# Fitting a nanobody to a Rufibacter DUF86 protein

A histidine on a helix of the target, a DUF86 domain-containing protein from Rufibacter, marked the site of this study. The starting nanobody met it with two hydrogen bonds and spread its three binding loops, CDR1 to CDR3, over the largely helical surface around it. All structures and binding effects described here were predicted by computation, and none was measured at the bench.

Target sequence: MRNKQGDVQRLQHIADAISDIEAFTKGVTFDSFSSNRMMVLACVKCFEIIGEAAGHLSEETKAEYTSIDWRNVKAFRNLMVHEYFKVSDRLVWQIIESNLPDLKRVVAKAIAALNTNLD

Starting nanobody: QVQLVESGGGLVQAGGSLRLSCAASGSSIRDSDMGWYRQAPGKQRELVATILGADIIPYADSVKGRFTISRDNAKNTVYLQMNSLKPEDTAVYYCRHILYVDGAYQYYWGQGTQVTVSS

Structure prediction before any mutation:
């Protein structure tokens, strides 16, 4: 019960951070993204939030949603570290384009399932 | 205690190849952030390639298509295959391991291995 309740909150943090990234990058091209350091850093901070929350998800929840490689999601928190060592803006952009749509869909499904099962 | 030991450096002609190895002890490299950095004389240390999480592998633009990072979890070793070497690749190459300990990043670096590419 504690893991189930805590997972809903963690998944909600992930969903909110994804919503923020989508809002920041709506209608934005890669060229605009890469020349806007504030936008890049804001997105990287959101990925740190996503990775931290994913790192605290229960093994039960992660085992139910194997279409997501949660090891990669947890690693998103490390993008902030790589910024000081010139992490490519292209990497951050590729993660936005390649990983977020599926993660968003799975997180929404997981939240719905966990809310249905609450006492 | 975490230790990283690089090997495989040396002198090579332009167009040649080298394979660097980084053997880790004291901590598993499985599903962790392992990377290669390099530092040329008078320049800042820069990212060459990293394995982020399970299988997201960013490369510096200057080495894409020429360098390949990989790992062997059974040997607790990460590799950098360097092909089509150029004089600009001359640097000390460092292996790096990032761990999350008590909410903070812990960085572990190897001693470095010299790569010299002659024209």

Residues are numbered sequentially along each chain, not by an antibody scheme, which makes the target's histidine His82. Every edit was made in the nanobody. Each mutant was built from and compared with the template, the best design up to that point.

## The CDR3 tyrosines and the CDR2 turn

The first mutant changed Tyr100 to Lys and Tyr105 to Gln. Tyr100 had hydrogen-bonded to target Glu52 and leaned on Arg77, while Tyr105 had bonded to the backbone of target Arg77 and covered Asn78 and Val81. The pair was predicted to weaken binding and was dropped. No reliable pose emerged. Losing two aromatic surfaces may have been costly, but the edits could not be judged separately.

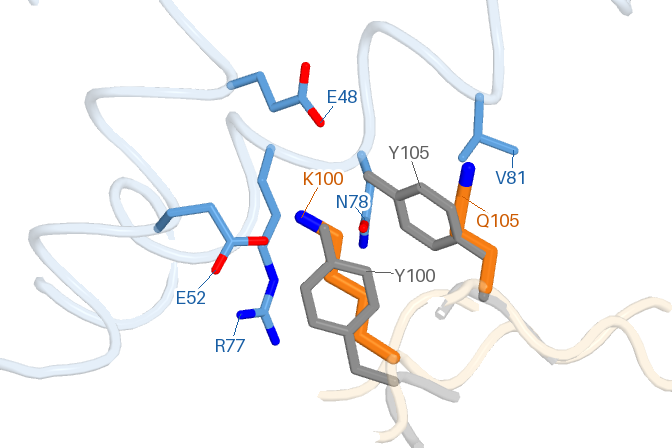
Tyr100 to Lys and Tyr105 to Gln, overlaid on the template's pose near target Glu52, Arg77, Asn78 and Val81, with old side chains gray, new ones orange and target residues blue. Dashes in these pictures mark polar contacts in a single prediction; the discussion ignores those that don't recur across predictions.

Asp55 to Gly removed a CDR2 side chain that lay near target Asp69 and, like its own backbone, hydrogen-bonded to target Asn72. Predicted binding weakened, and the template stood. The mutant could not be placed with confidence. Glycine would relieve the repulsion between the aspartates, but a lost hydrogen bond and a looser turn probably mattered more.

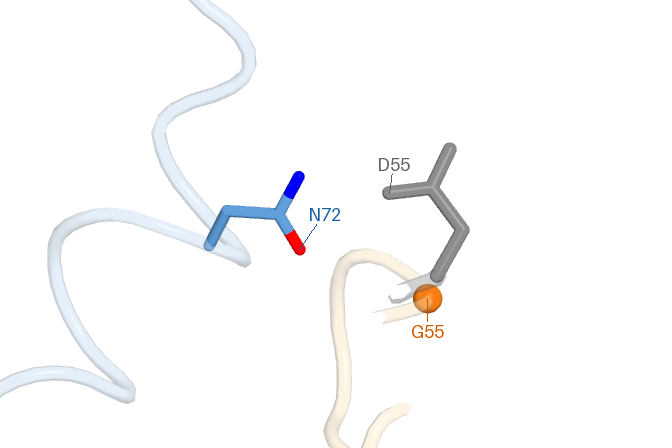
Asp55 to Gly, overlaid on the template's pose beside target Asn72.

## The flanks of CDR2

Pro58 to Phe was combined with Arg96 to Lys. The proline had rested on target Leu91, and the arginine had only grazed His82. This mutant was predicted to strengthen binding and became the template. Phe58 spread across target Arg90, Leu91 and Gln94, and Lys96 met target Phe85. The nanobody's Ile57 also gained a backbone hydrogen bond to Gln94, and its Ile98 reached His82. The broad ring plausibly covered the helix better than proline, although either edit could have contributed.

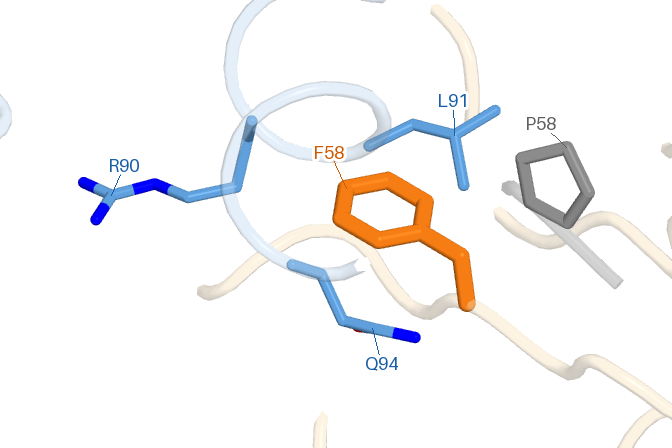
Pro58 to Phe, with target Arg90, Leu91 and Gln94.

The next mutant carried Thr50 to Leu and Tyr107 to Leu. In the template, Thr50 only brushed target His82 and Leu91, while Tyr107 lay against target Val81. Stronger binding was predicted, and both edits were carried forward. Leu50 packed against His82, and Leu107 kept the Val81 contact. The longer nonpolar side chain at position 50 may have filled space beside the histidine ring, though this pair alone could not establish that.

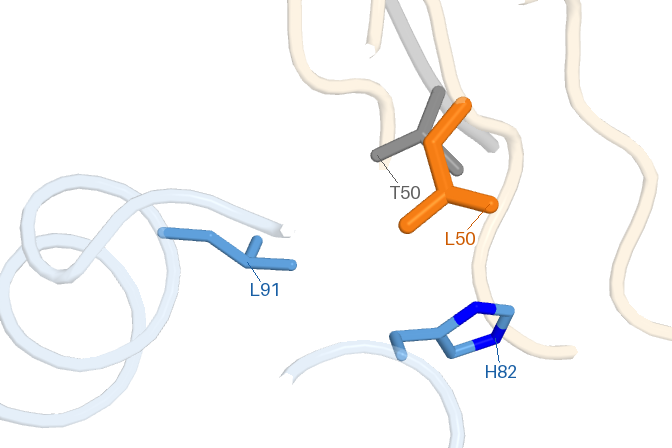
Thr50 to Leu, with target His82 and Leu91.

## The turn facing target Asn72

Ala54 to Gly took the methyl group from a residue that touched target Arg71 and bonded through its backbone to Asn72. The edit was predicted to weaken binding greatly, so alanine stayed. There was no dependable pose to inspect, but the methyl group may have both supplied packing and restrained the turn.

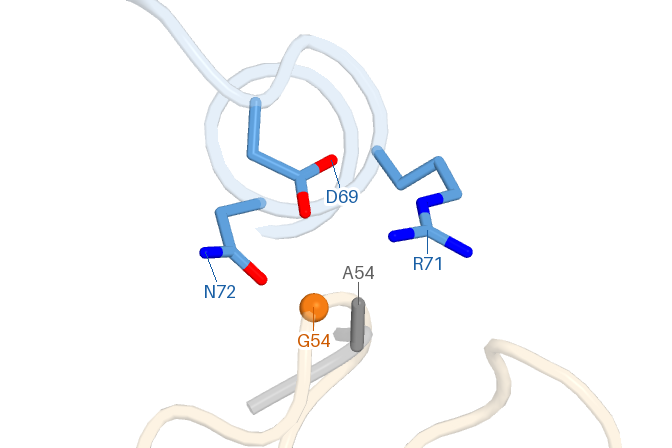
Ala54 to Gly, overlaid on the template's pose near target Asp69, Arg71 and Asn72.

Asp55 to Asn put an amide in place of the carboxylate that bonded to target Asn72 near Asp69. This change was predicted to strengthen binding and entered the template. Asn55 kept both hydrogen bonds to Asn72, and the nanobody's Leu52 gained contact with target Phe76. Unlike glycine, asparagine apparently removed the charge repulsion while preserving the shape and bonding of the turn.

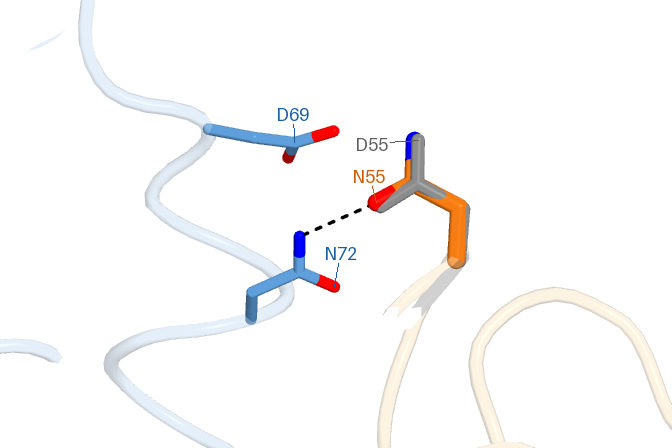
Asp55 to Asn, with target Asp69 and Asn72.

## The surface from target Ala75 to His82

Ile57 to Lys accompanied Tyr105 to Asn. Ile57 had bonded through its backbone to target Gln94, and Tyr105 had bonded to target Arg77 and Asn78 while covering Val81. Predicted binding was essentially unchanged, and neither edit was kept. Lys57 retained the backbone bond, which needs no particular side chain. Asn105 touched only Val81, but a hydrogen bond from the nanobody's Tyr100 to target Glu52 reappeared and may have compensated.

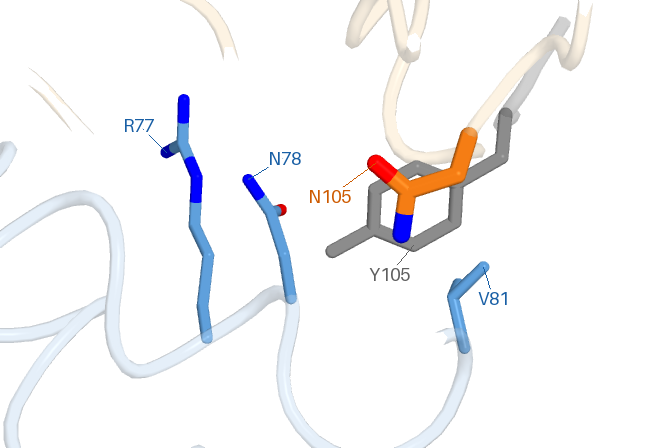
Tyr105 to Asn, with target Arg77, Asn78 and Val81.

Leu52 to Asp altered a side chain that sat against target Ala75, Phe76 and Leu79. Binding was predicted to weaken sharply, and leucine was retained. No convincing complex was obtained. A carboxylate on this nonpolar patch would probably have to shed its water without finding a polar partner in return.

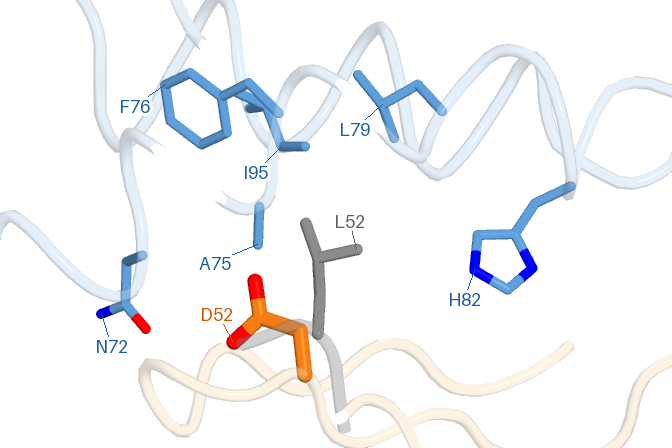
Leu52 to Asp, overlaid on the template's pose near target Ala75, Phe76 and Leu79.

Another mutant joined Lys96 to Arg with Tyr105 to Asn. Lys96 by now only skimmed target Val81 and His82, whereas Tyr105 engaged target Arg77, Asn78 and Val81. The prediction showed little change in binding, so the template remained. Arg96 made glancing contacts, Asn105 bonded to Asn78 and touched Val81, and Tyr100 again bonded to target Glu52. Position 96 seemed to matter little, which pointed to Phe58 as the likelier source of their earlier joint gain.

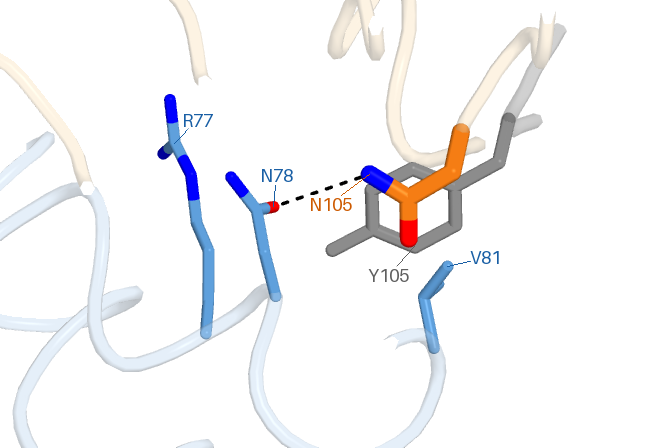
Tyr105 to Asn, shown against target Arg77, Asn78 and Val81.

Leu50 to Thr restored the starting residue at a position that packed against target His82. On its own, this reversal was predicted to weaken binding, and Leu50 stayed. Thr50 still touched His82, and the nanobody gained hydrogen bonds from Tyr37 to His82 and from Tyr100 to target Glu52. However, its Asp33 and Tyr105 lost bonds to target Asn78, and its Leu52 left target Leu79. Leucine thus appeared to help by seating the surrounding interface.

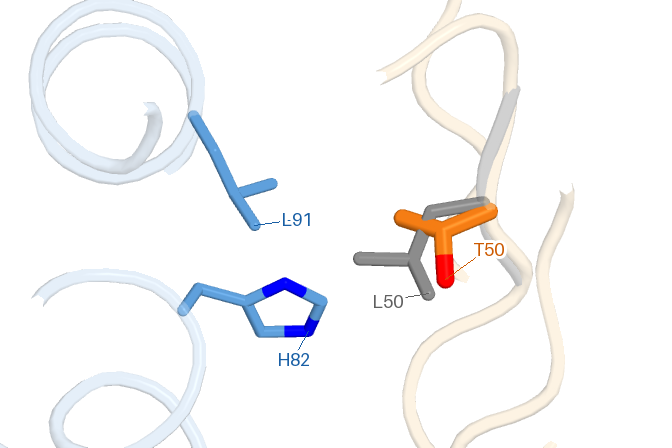
Leu50 to Thr, with target His82 and Leu91.

## CDR2 along the target helices

Ile56 to Phe was paired with Phe58 to Ala. Ile56 had contacted target Asn72 and Phe76, and Phe58 had covered target Arg90 and Leu91. Much weaker binding was predicted, and the pair was discarded. Phe56 added contacts with target Ile95 and Asn99, but Ala58 merely grazed target Val87. The nanobody also lost Leu52's contact with Phe76, Ile57's bond to target Gln94 and Asp61's salt bridge to Arg90. Removing one ring may have unseated this edge, or adding the other may have pushed it away.

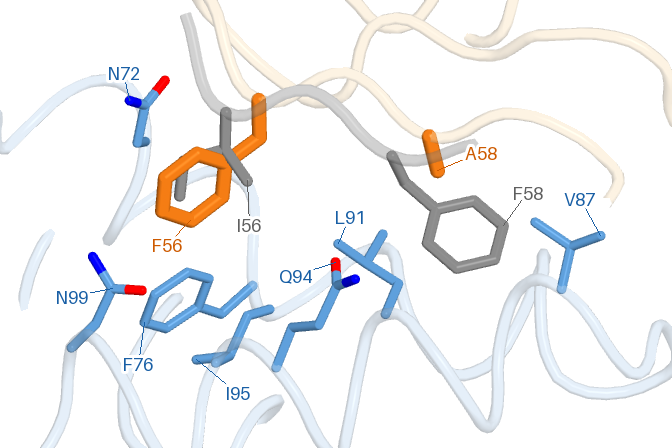
Ile56 to Phe and Phe58 to Ala, with target Asn72, Phe76, Val87, Leu91, Ile95 and Asn99.

Gly53 to Ala added a methyl group where the loop passed lightly over target Arg71, Asn72 and Ala75. It was predicted to weaken binding severely and was not adopted. The pose was uncertain, so contacts offered no explanation. The turn may have lacked room, or needed backbone angles that glycine adopts most easily.

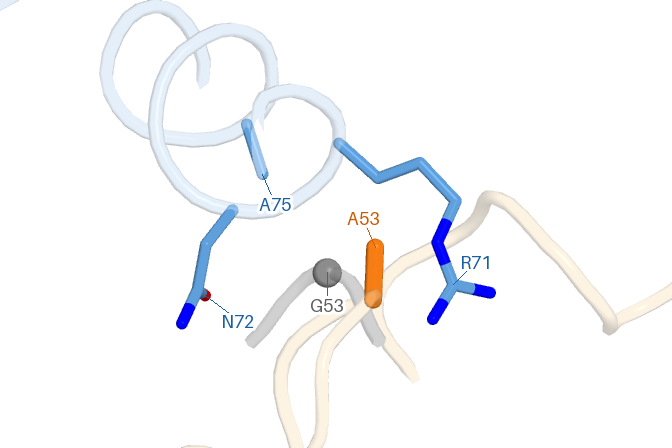
Gly53 to Ala, overlaid on the template's pose near target Arg71, Asn72 and Ala75.

## CDR3 near target Val81, and the end of CDR2

Ile98 to Val came with Tyr105 to Asn. Ile98 had rested on target His82, and Tyr105 had spanned target Arg77, Asn78 and Val81. Binding was predicted to stay about level, and the template was kept. Both new residues touched Val81, and Tyr100 regained its bond to target Glu52. Three similar outcomes with Asn105 suggested that the ring there was dispensable.

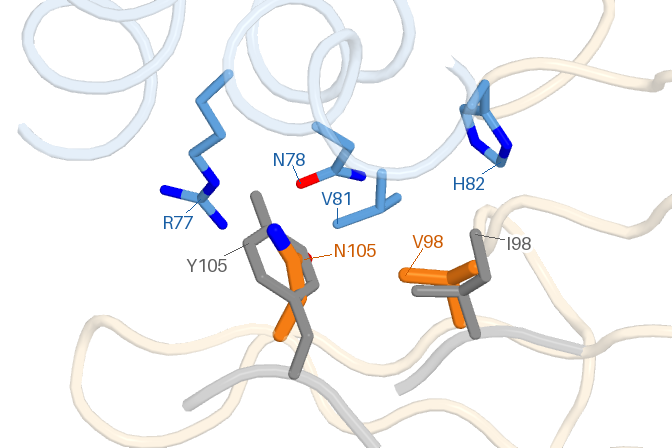
Ile98 to Val and Tyr105 to Asn, with target Arg77, Asn78, Val81 and His82.

Ile56 to Asn and Leu107 to Tyr changed one residue lying on target Asn72 and Phe76 and another lying on target Val81. Together they were predicted to weaken binding greatly and were set aside. Tyr107 held the Val81 contact, but Asn56 scarcely reached the target. The nanobody's Leu52 also lost Phe76, and its Ile98 lost target His82. A polar amide probably suited Phe76 poorly, although a cost from Tyr107 could not be excluded.

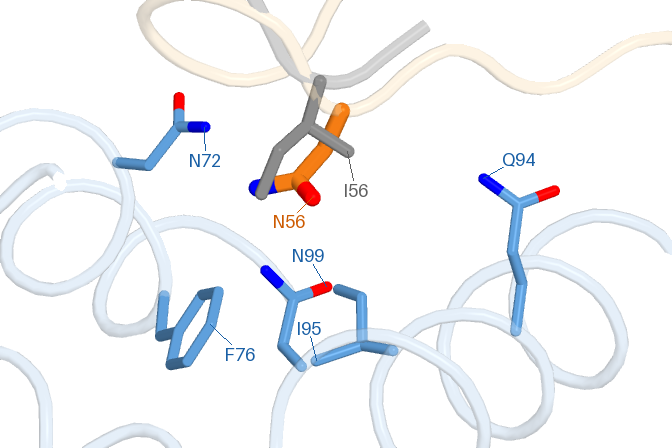
Ile56 to Asn, with target Asn72, Phe76 and Asn99.

Phe58 to Tyr was tested alongside Tyr100 to Ser. Phe58 had lain over target Arg90 and Leu91, and Tyr100 against target Arg77. Modelled binding weakened, so neither edit advanced. Tyr58 kept Leu91 and hydrogen-bonded to target Ser88 but no longer covered Arg90, while Ser100 hardly reached Arg77. Either loss of ring packing against an arginine could explain the result.

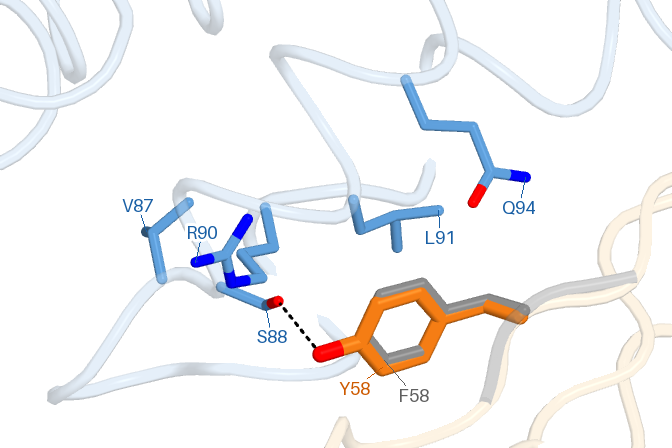
Phe58 to Tyr, with target Ser88, Arg90 and Leu91.

Ile56 to Thr and Leu107 to Val shortened two side chains, the first touching target Asn72 and Phe76 and the second target Val81. A large weakening of binding was predicted, and the template stood. No trustworthy pose was found. Reduced nonpolar contact was a plausible cause, although position 56 was again not changed alone.

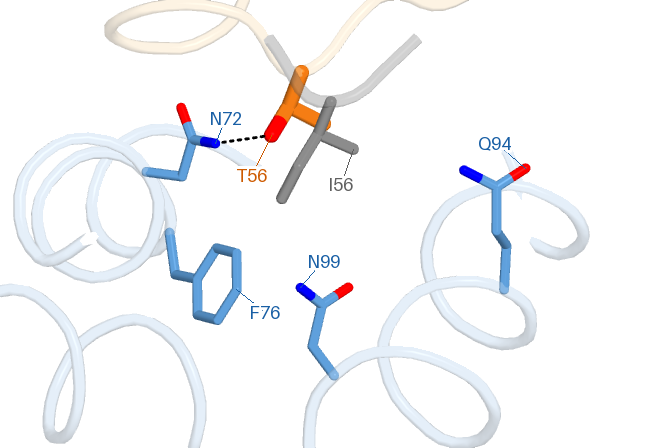
Ile56 to Thr, overlaid on the template's pose near target Asn72 and Phe76.

## CDR1 and the core of CDR2

Asp31 to Pro was made together with Leu50 to Asn. Asp31 had formed a salt bridge with target Arg71, and Leu50 had pressed against target His82. Predicted binding weakened steeply, and both edits were rejected. The nanobody's placement was unresolved. The lost charge pair, a constrained CDR1 backbone and a polar residue at position 50 could each have contributed.

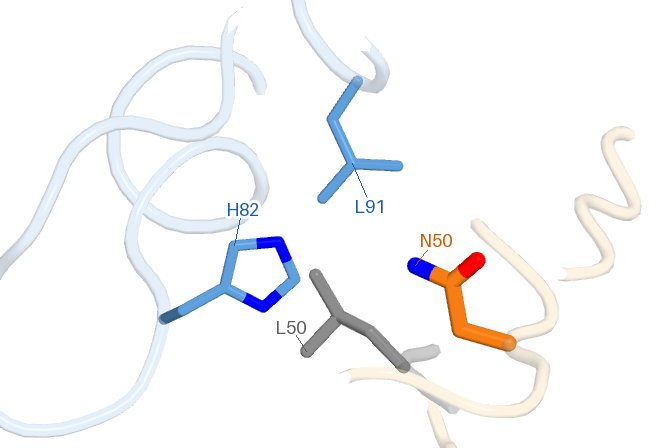
Leu50 to Asn, overlaid on the template's pose near target His82 and Leu91.

Leu52 to Ile was coupled with Asn55 to Asp. Leu52 had covered target Ala75, Phe76 and Leu79, and Asn55 had bonded to target Asn72. The combination was predicted to weaken binding greatly and was not kept. Ile52 packed against target His82 instead, and the nanobody's Ile56 lost Phe76. Asp55 preserved the hydrogen bonds but returned a negative charge to the vicinity of target Asp69. That repulsion probably explained part of the loss, and isoleucine's branch next to the backbone may have added a poor fit.

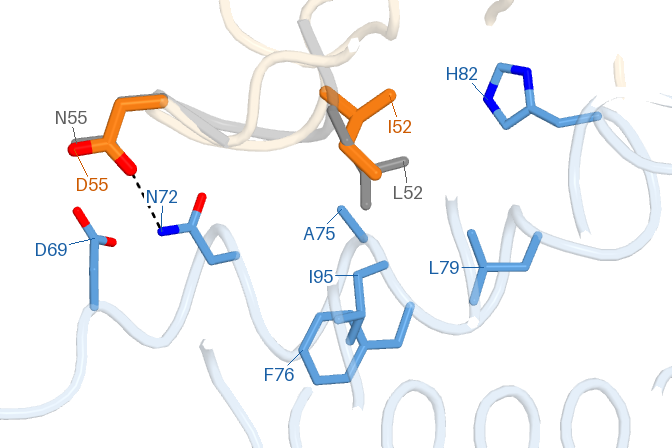
Leu52 to Ile and Asn55 to Asp, with target Asp69, Asn72, Ala75, Phe76, Leu79 and His82.

## The whole interface

The best design carried Thr50 to Leu, Asp55 to Asn, Pro58 to Phe, Arg96 to Lys and Tyr107 to Leu. It was predicted to bind far more strongly than the starting nanobody, and its interface was modelled with confidence.

Final nanobody: QVQLVESGGGLVQAGGSLRLSCAASGSSIRDSDMGWYRQAPGKQRELVALILGANIIFYADSVKGRFTISRDNAKNTVYLQMNSLKPEDTAVYYCKHILYVDGAYQLYWGQGTQVTVSS

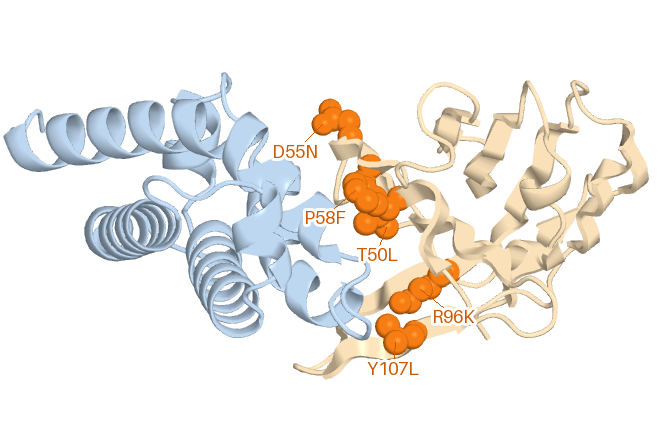
The final complex, with the target pale blue, the nanobody pale orange and side chains that differ from the start as orange spheres.

The predictions favored a binder anchored by CDR2, with nonpolar side chains of particular shapes: Leu50 against target His82, Leu52 on target Ala75, Phe76 and Leu79, Ile56 beside Phe76, and Phe58 over target Arg90 and Leu91. The evidence for positions 56 and 58 came only from paired edits. In the turn, they favored Gly53, Ala54 and a neutral Asn55 that could bond to target Asn72 without repelling Asp69.

Around this core, the binder's Asp31 and Asp61 paired with target Arg71 and Arg90, and its Asp33 bonded to target Asn78 and His82, although none was tested alone. Positions 57, 96, 98 and 105 appeared more tolerant, whereas both mutants lacking Tyr100 fared worse. The predictions argued against negative charge at binder positions 52 and 55, small polar residues in place of the nonpolar anchors, and even a methyl group added at position 53 or removed at position 54.